# A helical minibinder on RNA 2',3'-cyclic phosphodiesterase

The binder covers a surface of Salinivibrio RNA 2',3'-cyclic phosphodiesterase where a floor of β-strands meets a rim of loops. Aromatic rings and hydroxyl groups line the floor, and arginines stand on and around it.

Target sequence: MRLFFALGLDENVNQAARAQLTSYKNSLCGIGRAVPDQNLHLTLAFLGDVPDAYIPRLQAAVQDLQLPAFSITASTVEVWAHPRIVCATLAPSPQALLALAHHLQALPVWPAKADSHTFTPHITLRRGVKDANALDLPTLPAQTFACRRYGLYASPSSQSGEHVLRDSEGRVLYQCLHQFDLCCES

Starting binder, 91 residues: MNEEILEKLKEYFKEGNFSFEEQEYLYEVLEELAKEALKKTDDPEERKKIRAIRKKLIKLLEKIFRNPHSEKVYELFRKLEENLDKLEELL

Predicted structure:
Amino acid sequence: MRLFFALGLDENVNQAARAQLTSYKNSLCGIGRAVPDQNLHLTLAFLGDVPDAYIPRLQAAVQDLQLPAFSITASTVEVWAHPRIVCATLAPSPQALLALAHHLQALPVWPAKADSHTFTPHITLRRGVKDANALDLPTLPAQTFACRRYGLYASPSSQSGEHVLRDSEGRVLYQCLHQFDLCCES
Amino acid sequence: MNEEILEKLKEYFKEGNFSFEEQEYLYEVLEELAKEALKKTDDPEERKKIRAIRKKLIKLLEKIFRNPHSEKVYELFRKLEENLDKLEELL
Repeated sequence: MRLFFALGLDENVNQAARAQLTSYKNSLCGIGRAVPDQNLHLTLAFLGDVPDAYIPRLQAAVQDLQLPAFSITASTVEVWAHPRIVCATLAPSPQALLALAHHLQALPVWPAKADSHTFTPHITLRRGVKDANALDLPTLPAQTFACRRYGLYASPSSQSGEHVLRDSEGRVLYQCLHQFDLCCES
Repeated sequence: MNEEILEKLKEYFKEGNFSFEEQEYLYEVLEELAKEALKKTDDPEERKKIRAIRKKLIKLLEKIFRNPHSEKVYELFRKLEENLDKLEELL
């Protein structure tokens, strides 16, 4: 399965913030392809193709992590010419977020990518954006999310059969395999 | 859409790296191509062929992304292009 760790941003307290970010994403008609509303997330670590037999080892490696909960504020919209996306970015990125991502990216249960990019926290809104340098986007109203858990997600693959989750437009949705709590107090 | 996939693969050869965002975009475009092809026919045998082509395309992309610097990457791109052409014939 193609696996990644992410902040789902779907805690009940985040409902209003998520709705506002979704509305902004959907208002950008004609700018690439919108990410499905249910797929909005902040990727912490992309694992690539991982054998199903290794999933219990991934869970065991992270289940005892005691990392603090935090809040993020999505306050800036950016167009990245590579990888051709419109995304929301943080200003600033909390140290707790960077620490969480660092721990997840350093897990020894799979080979590390030798040419990994610097971790830049972002929430992808639109993909396949053309002419990135010519776009002038409306201001993103700042939205704050309480991050109290993270998850292990599967992106659909060629082995995805009749159990592929889809939105009302038939677009493929990520599957949350497991959730892990962050600590409100250390 | 086929042009979008081939354009992105040409960038892959030039840069030799596919981020998570780039991989997700290519899967999304491929799923949309297959969905459009399936909309054009009710014939069970033709629909079965479309689903088989989609499955092969997904597996080819996974092999490319798993080993982007492999010596076999030329053959994988050629097979990908061949199967995209088959799918495009059904659009």

Every structure and binding outcome here is a computational estimate, and none has been measured. Each mutant is compared with the parent, the best design up to that point, and every swap is made in the binder.

## Helix 2 and its neighbours

Helix 2 supplies most of the starting interface. Its F20 rests on the target's F4 and F46, while its E21, E24 and E28 pair with target arginines. Helices 1 and 3 touch the target on either side.

The first mutant combines Y25L with E62Y and is predicted to bind worse. In the parent, Y25 lies against the target's R33, R127 and G128, and E62, on helix 3, grazes the target's S157 and S158. Leucine removes a ring and a hydroxyl from the first site, while tyrosine adds bulk at the second. The mutant has no reliable modelled pose, and either swap could be responsible.

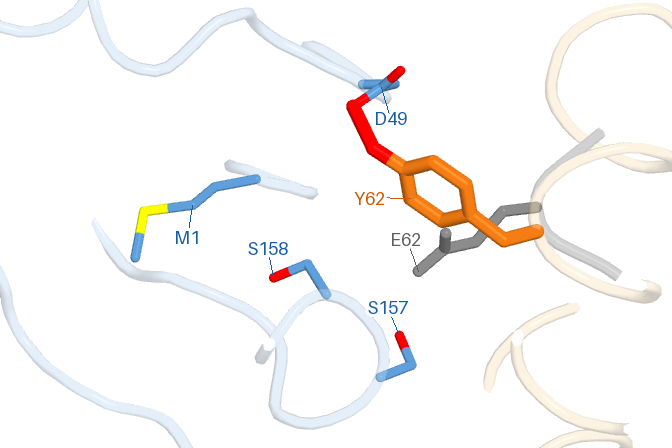
E62Y near target D49, S157 and S158, with the old side chain in gray, the new one in orange and target residues in blue. Throughout, dashed lines are the polar contacts of just the one model drawn; the discussion ignores those that don't recur across predictions.

Pairing E11Q with F20L is predicted to be very harmful. E11, on helix 1, forms a salt bridge with the target's R84, and glutamine lacks the charge for it. Leucine keeps position 20 hydrophobic but offers no flat face to the target's F4 and F46. No dependable pose emerges, and the two effects cannot be separated here.

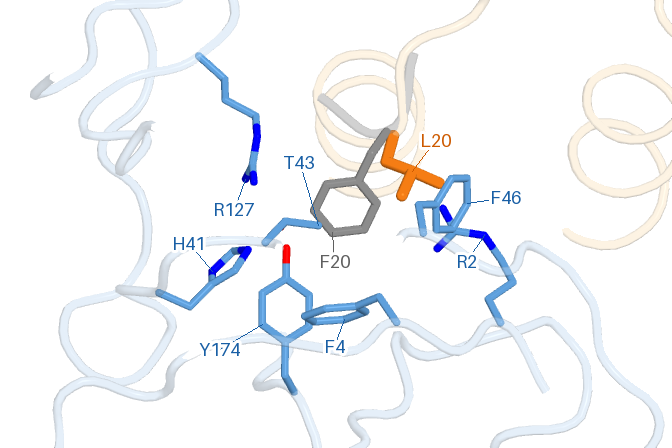
F20L overlaid on the parent's pose, among target F4, H41, T43 and F46.

E28D is predicted to be harmless. Aspartate is one methylene shorter than glutamate, yet it keeps the salt bridge to the target's R127, perhaps because arginine is flexible enough to meet it. Elsewhere, binder E62 settles against target S157. The parent stays as it is.

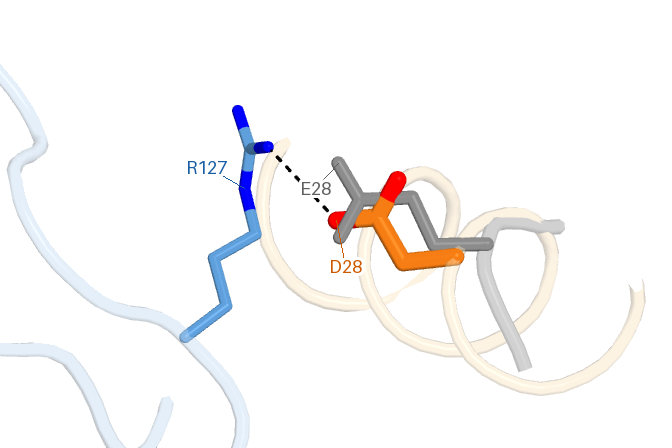
E28D beside target R127.

The same shortening one helical turn away, E24D, gives a mutant predicted to bind worse. E24 forms a salt bridge with the target's R2, hydrogen-bonds to its S155 and Y174, and lies against its R127 and Y174. The aspartate mutant finds no convincing pose. A carboxylate with partners on several sides probably has little freedom to retreat, even when its charge is preserved.

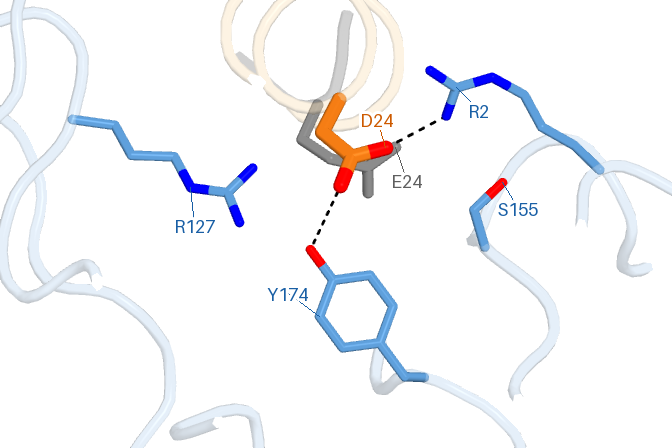
E24D among target R2, R127, S155 and Y174.

Together, E7W and N17Q are predicted to be harmful. E7, on helix 1, has no lasting contact with the target, and the loop residue N17 only brushes target D115. Both replacements are larger, and the mutant's placement is uncertain. Such sparse contacts do not explain the loss.

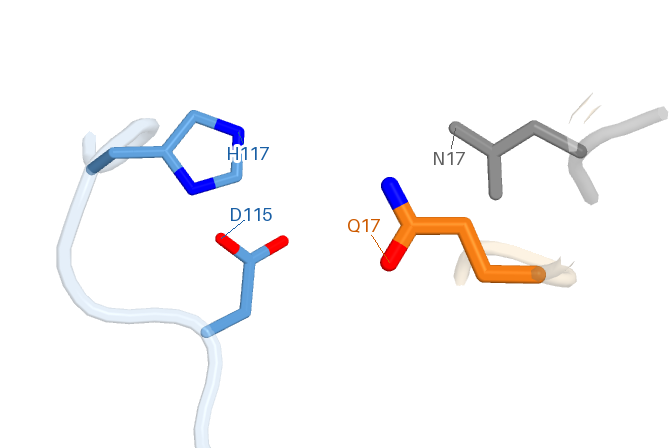
N17Q near target D115 and H117.

With E24M, the binder is predicted to bind worse. Methionine roughly matches the reach of glutamate, but it cannot form the salt bridge to target R2 and is a poor partner for the hydroxyls of target S155 and Y174. No trustworthy pose results. Taken with E24D, this suggests that the site needs length and charge together.

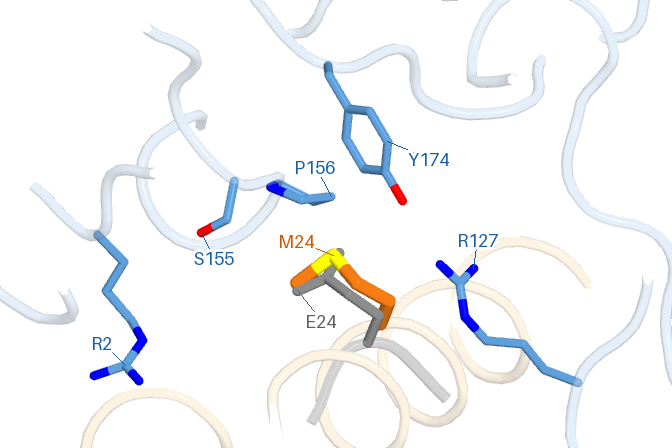
E24M among target R2, R127, S155 and Y174.

E28V is also predicted to be harmful, and leaves the pose unresolved. Valine gives up the salt bridge to target R127, and its β-branched shape suits a helix less well. Since aspartate is tolerated here, charge seems to matter more than length.

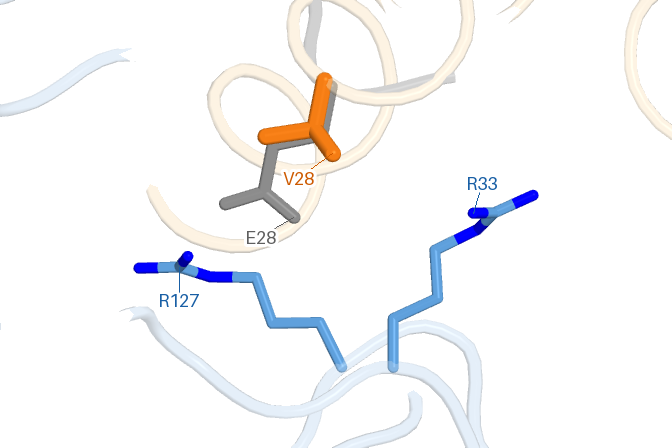
E28V overlaid on the parent's pose, near target R33 and R127.

For E7A, predicted binding is essentially unchanged. Neither glutamate nor alanine holds a steady contact with the target, so this acid appears dispensable. The swap is not carried forward.

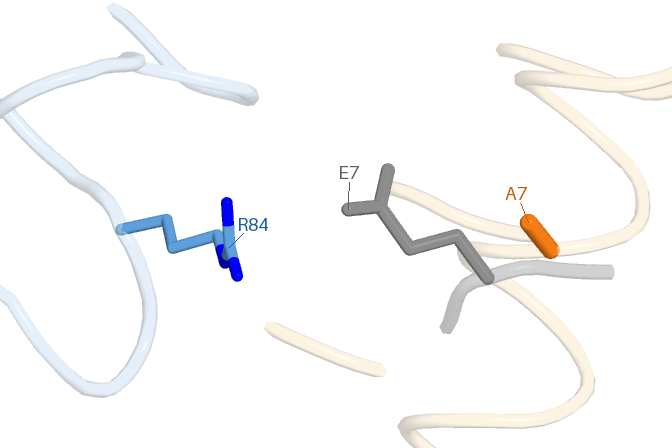
E7A, with target R84 nearby.

## The aromatic patch and the serine loop

F20I is predicted to bind far worse. The parent's phenyl ring lies against the target's F4 and F46, whereas the isoleucine mutant cannot be placed with confidence. Isoleucine is amply hydrophobic, but it branches near the backbone and has no flat face, so shape is the likely problem. One swap at this position is enough to cause a large predicted loss.

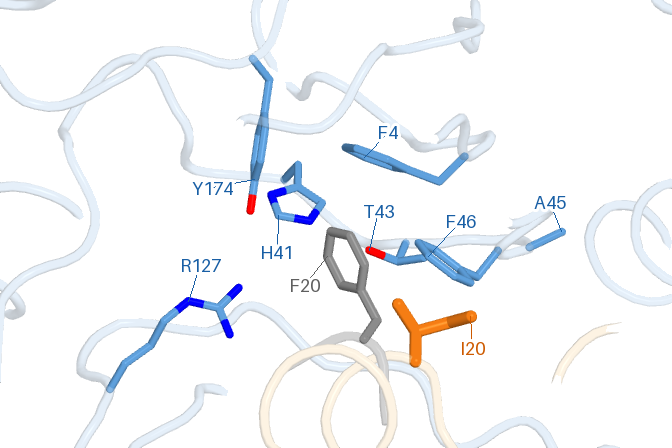
F20I among target F4, H41, T43 and F46.

F20H is predicted to be harmful too, though less so. Histidine offers a flat ring, but a smaller and more polar one than target F4 and F46 meet in the parent, and again there is no reliable pose. Its milder penalty is consistent with a site that prefers a ring, ideally a large nonpolar one.

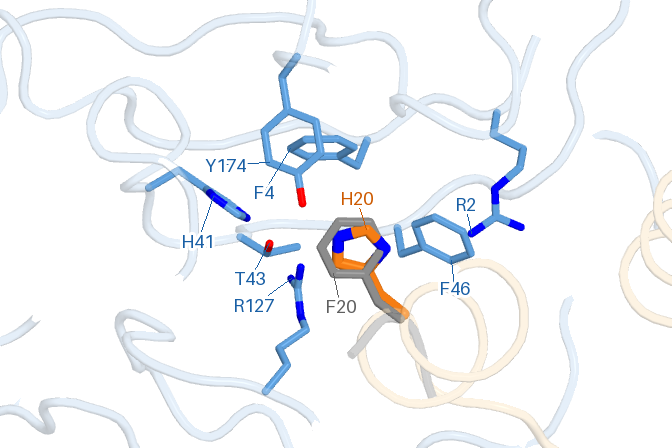
F20H among target F4, H41, F46 and Y174.

On helix 3, E62Q is predicted to be harmless. The glutamate only skims the target's serine loop at S157 and S158, while glutamine makes a hydrogen bond to the backbone of S157. This brings no clear advantage, perhaps because water can satisfy such a peripheral group equally well. The starting design remains the parent.

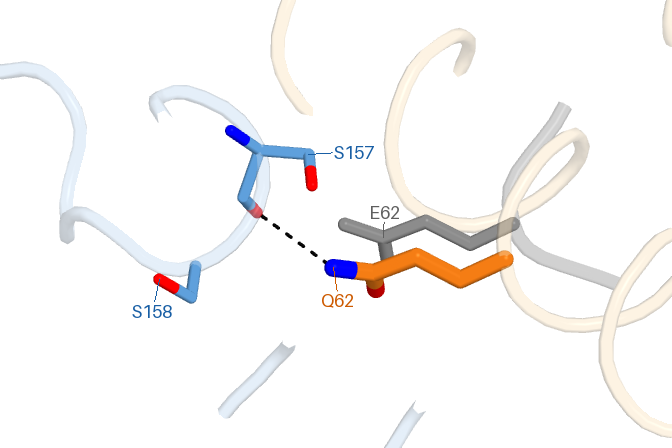
E62Q beside target S157 and S158.

## The arginine rim and the outer surface

Y25D is predicted to be very helpful. Tyrosine lies against the target's R33, R127 and G128, but aspartate forms a salt bridge and a backbone hydrogen bond with R33. Binder E28 also gains a salt bridge to that arginine, and E62 packs against target S157.

There are costs: binder K8 now lies near the like charge of target R33, E22 loses its packing on target P83, and Q23 loses its hydrogen bond to target R2. The likely reason for the net gain is that a compact acid complements this basic rim better than a bulky neutral ring. The Y25D mutant becomes the parent.

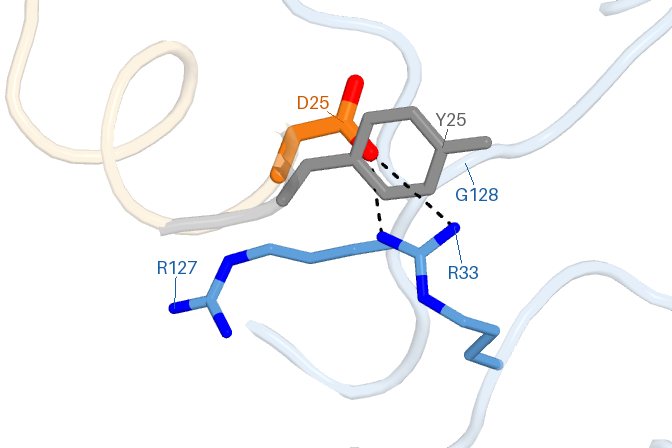
Y25D beside target R33, R127 and G128.

Adding K8V and Y27F gives a mutant predicted to bind better. K8, on helix 1, packs against target R84 but holds a positive charge close to both R84 and R33. Valine keeps the packing without the repulsion. At position 27, phenylalanine rests on target R2 as tyrosine does, so the hydroxyl seems unnecessary.

The surrounding contacts also shift. Binder E4 forms a salt bridge with target R84 while E11 loses its own, and Y12 packs on target P83 and hydrogen-bonds to its backbone. Binder E31 and E62 stop packing on target V172 and S157, respectively. Relief of repulsion is a plausible explanation, but neither swap is tested alone. Both pass into the new parent.

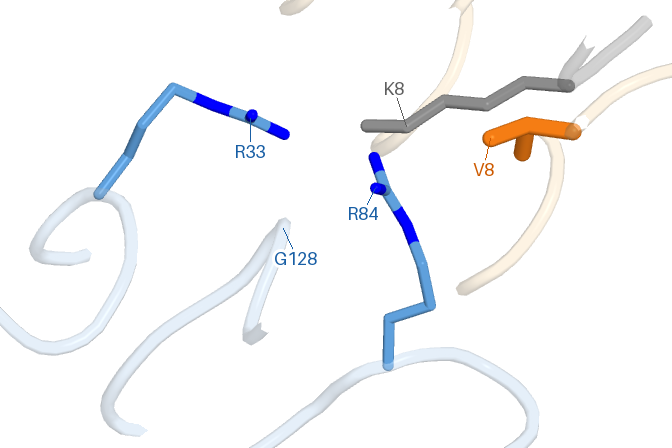
K8V near target R33, R84 and G128.

E81A makes no appreciable difference to predicted binding. This position on helix 4 has no steady target contact with either side chain, and the parent keeps its glutamate.

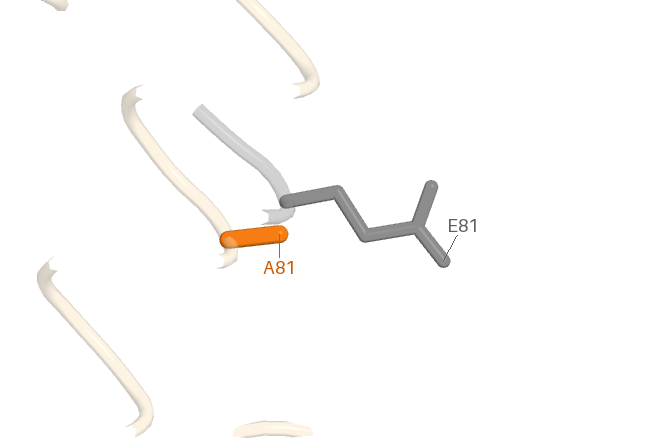
E81A, with no target residue close enough to be drawn.

## The serine loop and the interface edges

The swap I58A, on helix 3, is predicted to be helpful. Isoleucine presses against the target's S158, whereas alanine hardly reaches it. In the mutant, binder E24 gains a hydrogen bond to target S157 and F27 packs against that serine, while E62 loses its hydrogen bond to it. Binder E21 trades packing on target I85 for packing on H122.

Removing bulk apparently lets the serine loop sit closer to helix 2, so a lost contact can make way for more useful ones. This mutant becomes the parent.

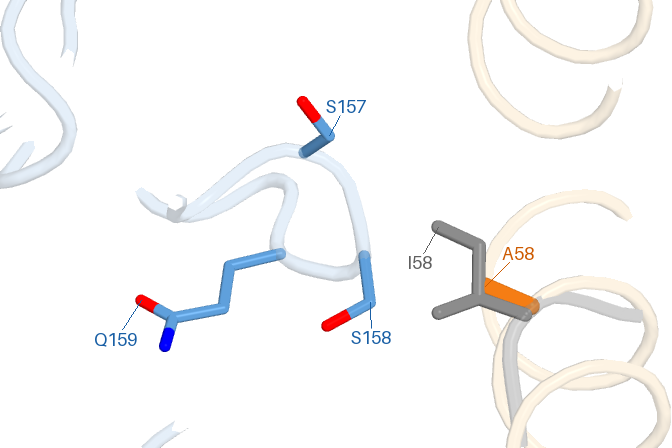
I58A beside target S157, S158 and Q159.

Tried again in this parent, E28D is still predicted to be harmless. Here E28 packs against and forms salt bridges with both R33 and R127 of the target. Aspartate keeps only R33, and binder D25 loses its salt bridge and backbone hydrogen bond to that residue. These losses are not reflected in the outcome, which may mean the charge network has some redundancy. Glutamate stays.

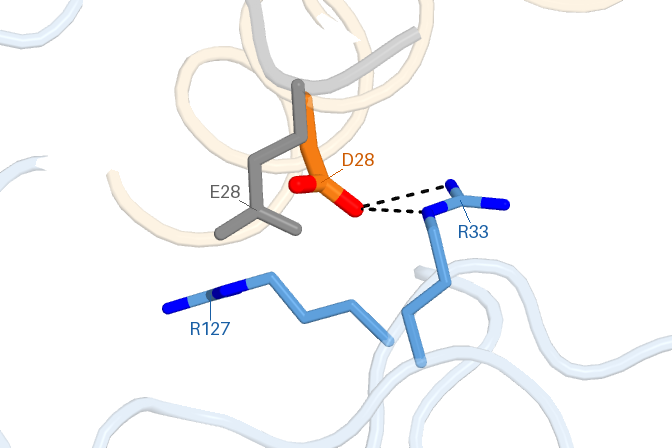
E28D near target R33 and R127.

K59Q leaves predicted binding about where it is. Although position 59 adjoins A58 on helix 3, neither lysine nor glutamine makes a lasting target contact. Removing a positive charge seems to offer little this far from the target's arginines, and the swap is dropped.

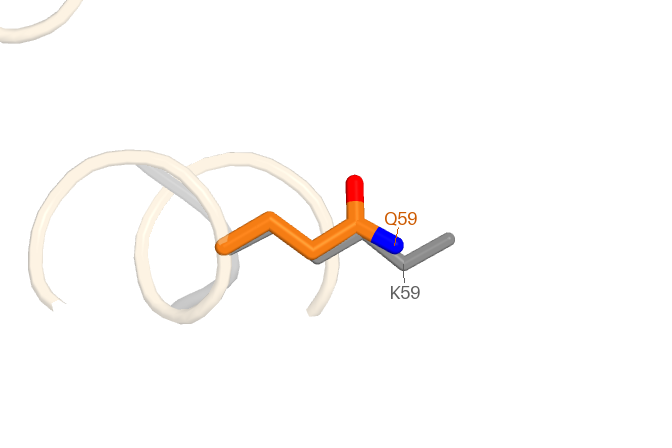
K59Q, with no target residue close enough to be drawn.

V29L, on helix 2, is predicted to be neutral as well. Both side chains only graze the target's R33 and R84. Binder E21 regains its packing on target I85 and D25 loses its backbone hydrogen bond to target R33, with no clear net effect. Valine is retained.

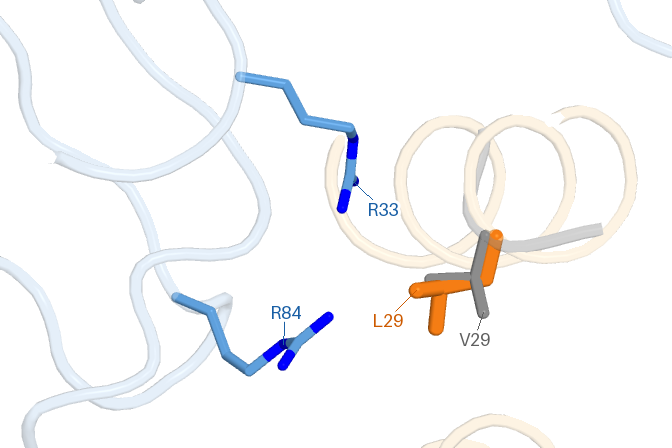
V29L near target R33 and R84.

## What the target surface favors

The best design carries K8V, Y25D, Y27F and I58A. It has a confidently modelled interface and is predicted to bind far better than the starting design.

Final binder: MNEEILEVLKEYFKEGNFSFEEQEDLFEVLEELAKEALKKTDDPEERKKIRAIRKKLAKLLEKIFRNPHSEKVYELFRKLEENLDKLEELL

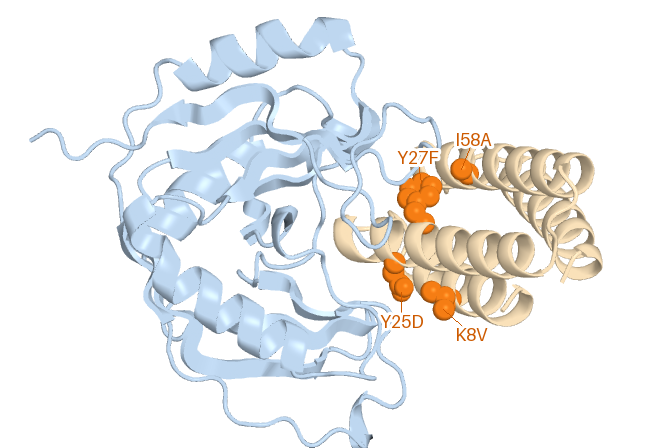
The final complex, with the target in pale blue, the binder in pale orange and the side chains that differ from the start as orange spheres.

The predictions favor a binder whose helix 2 sets an aromatic anchor among acids. Position 20 is best as phenylalanine, packed against target F4, F46 and Y174. Position 24 needs the reach and charge of glutamate to join target R2, S155, S157 and Y174. Aspartate at 25 pairs with target R33 and R84, and either acid serves at 28. Binder E21 engages target H122, T124 and R127, and F27 rests on target R2 and the serine loop, although neither position is tested alone.

At the edges, the predictions favor a small side chain at 58 and, more tentatively, an uncharged one at 8. They disfavor aliphatic or polar replacements for F20, a shorter or neutral residue at 24, a hydrophobic one at 28, and bulk against the serine loop. Positive charge facing the target's arginines is probably best avoided as well.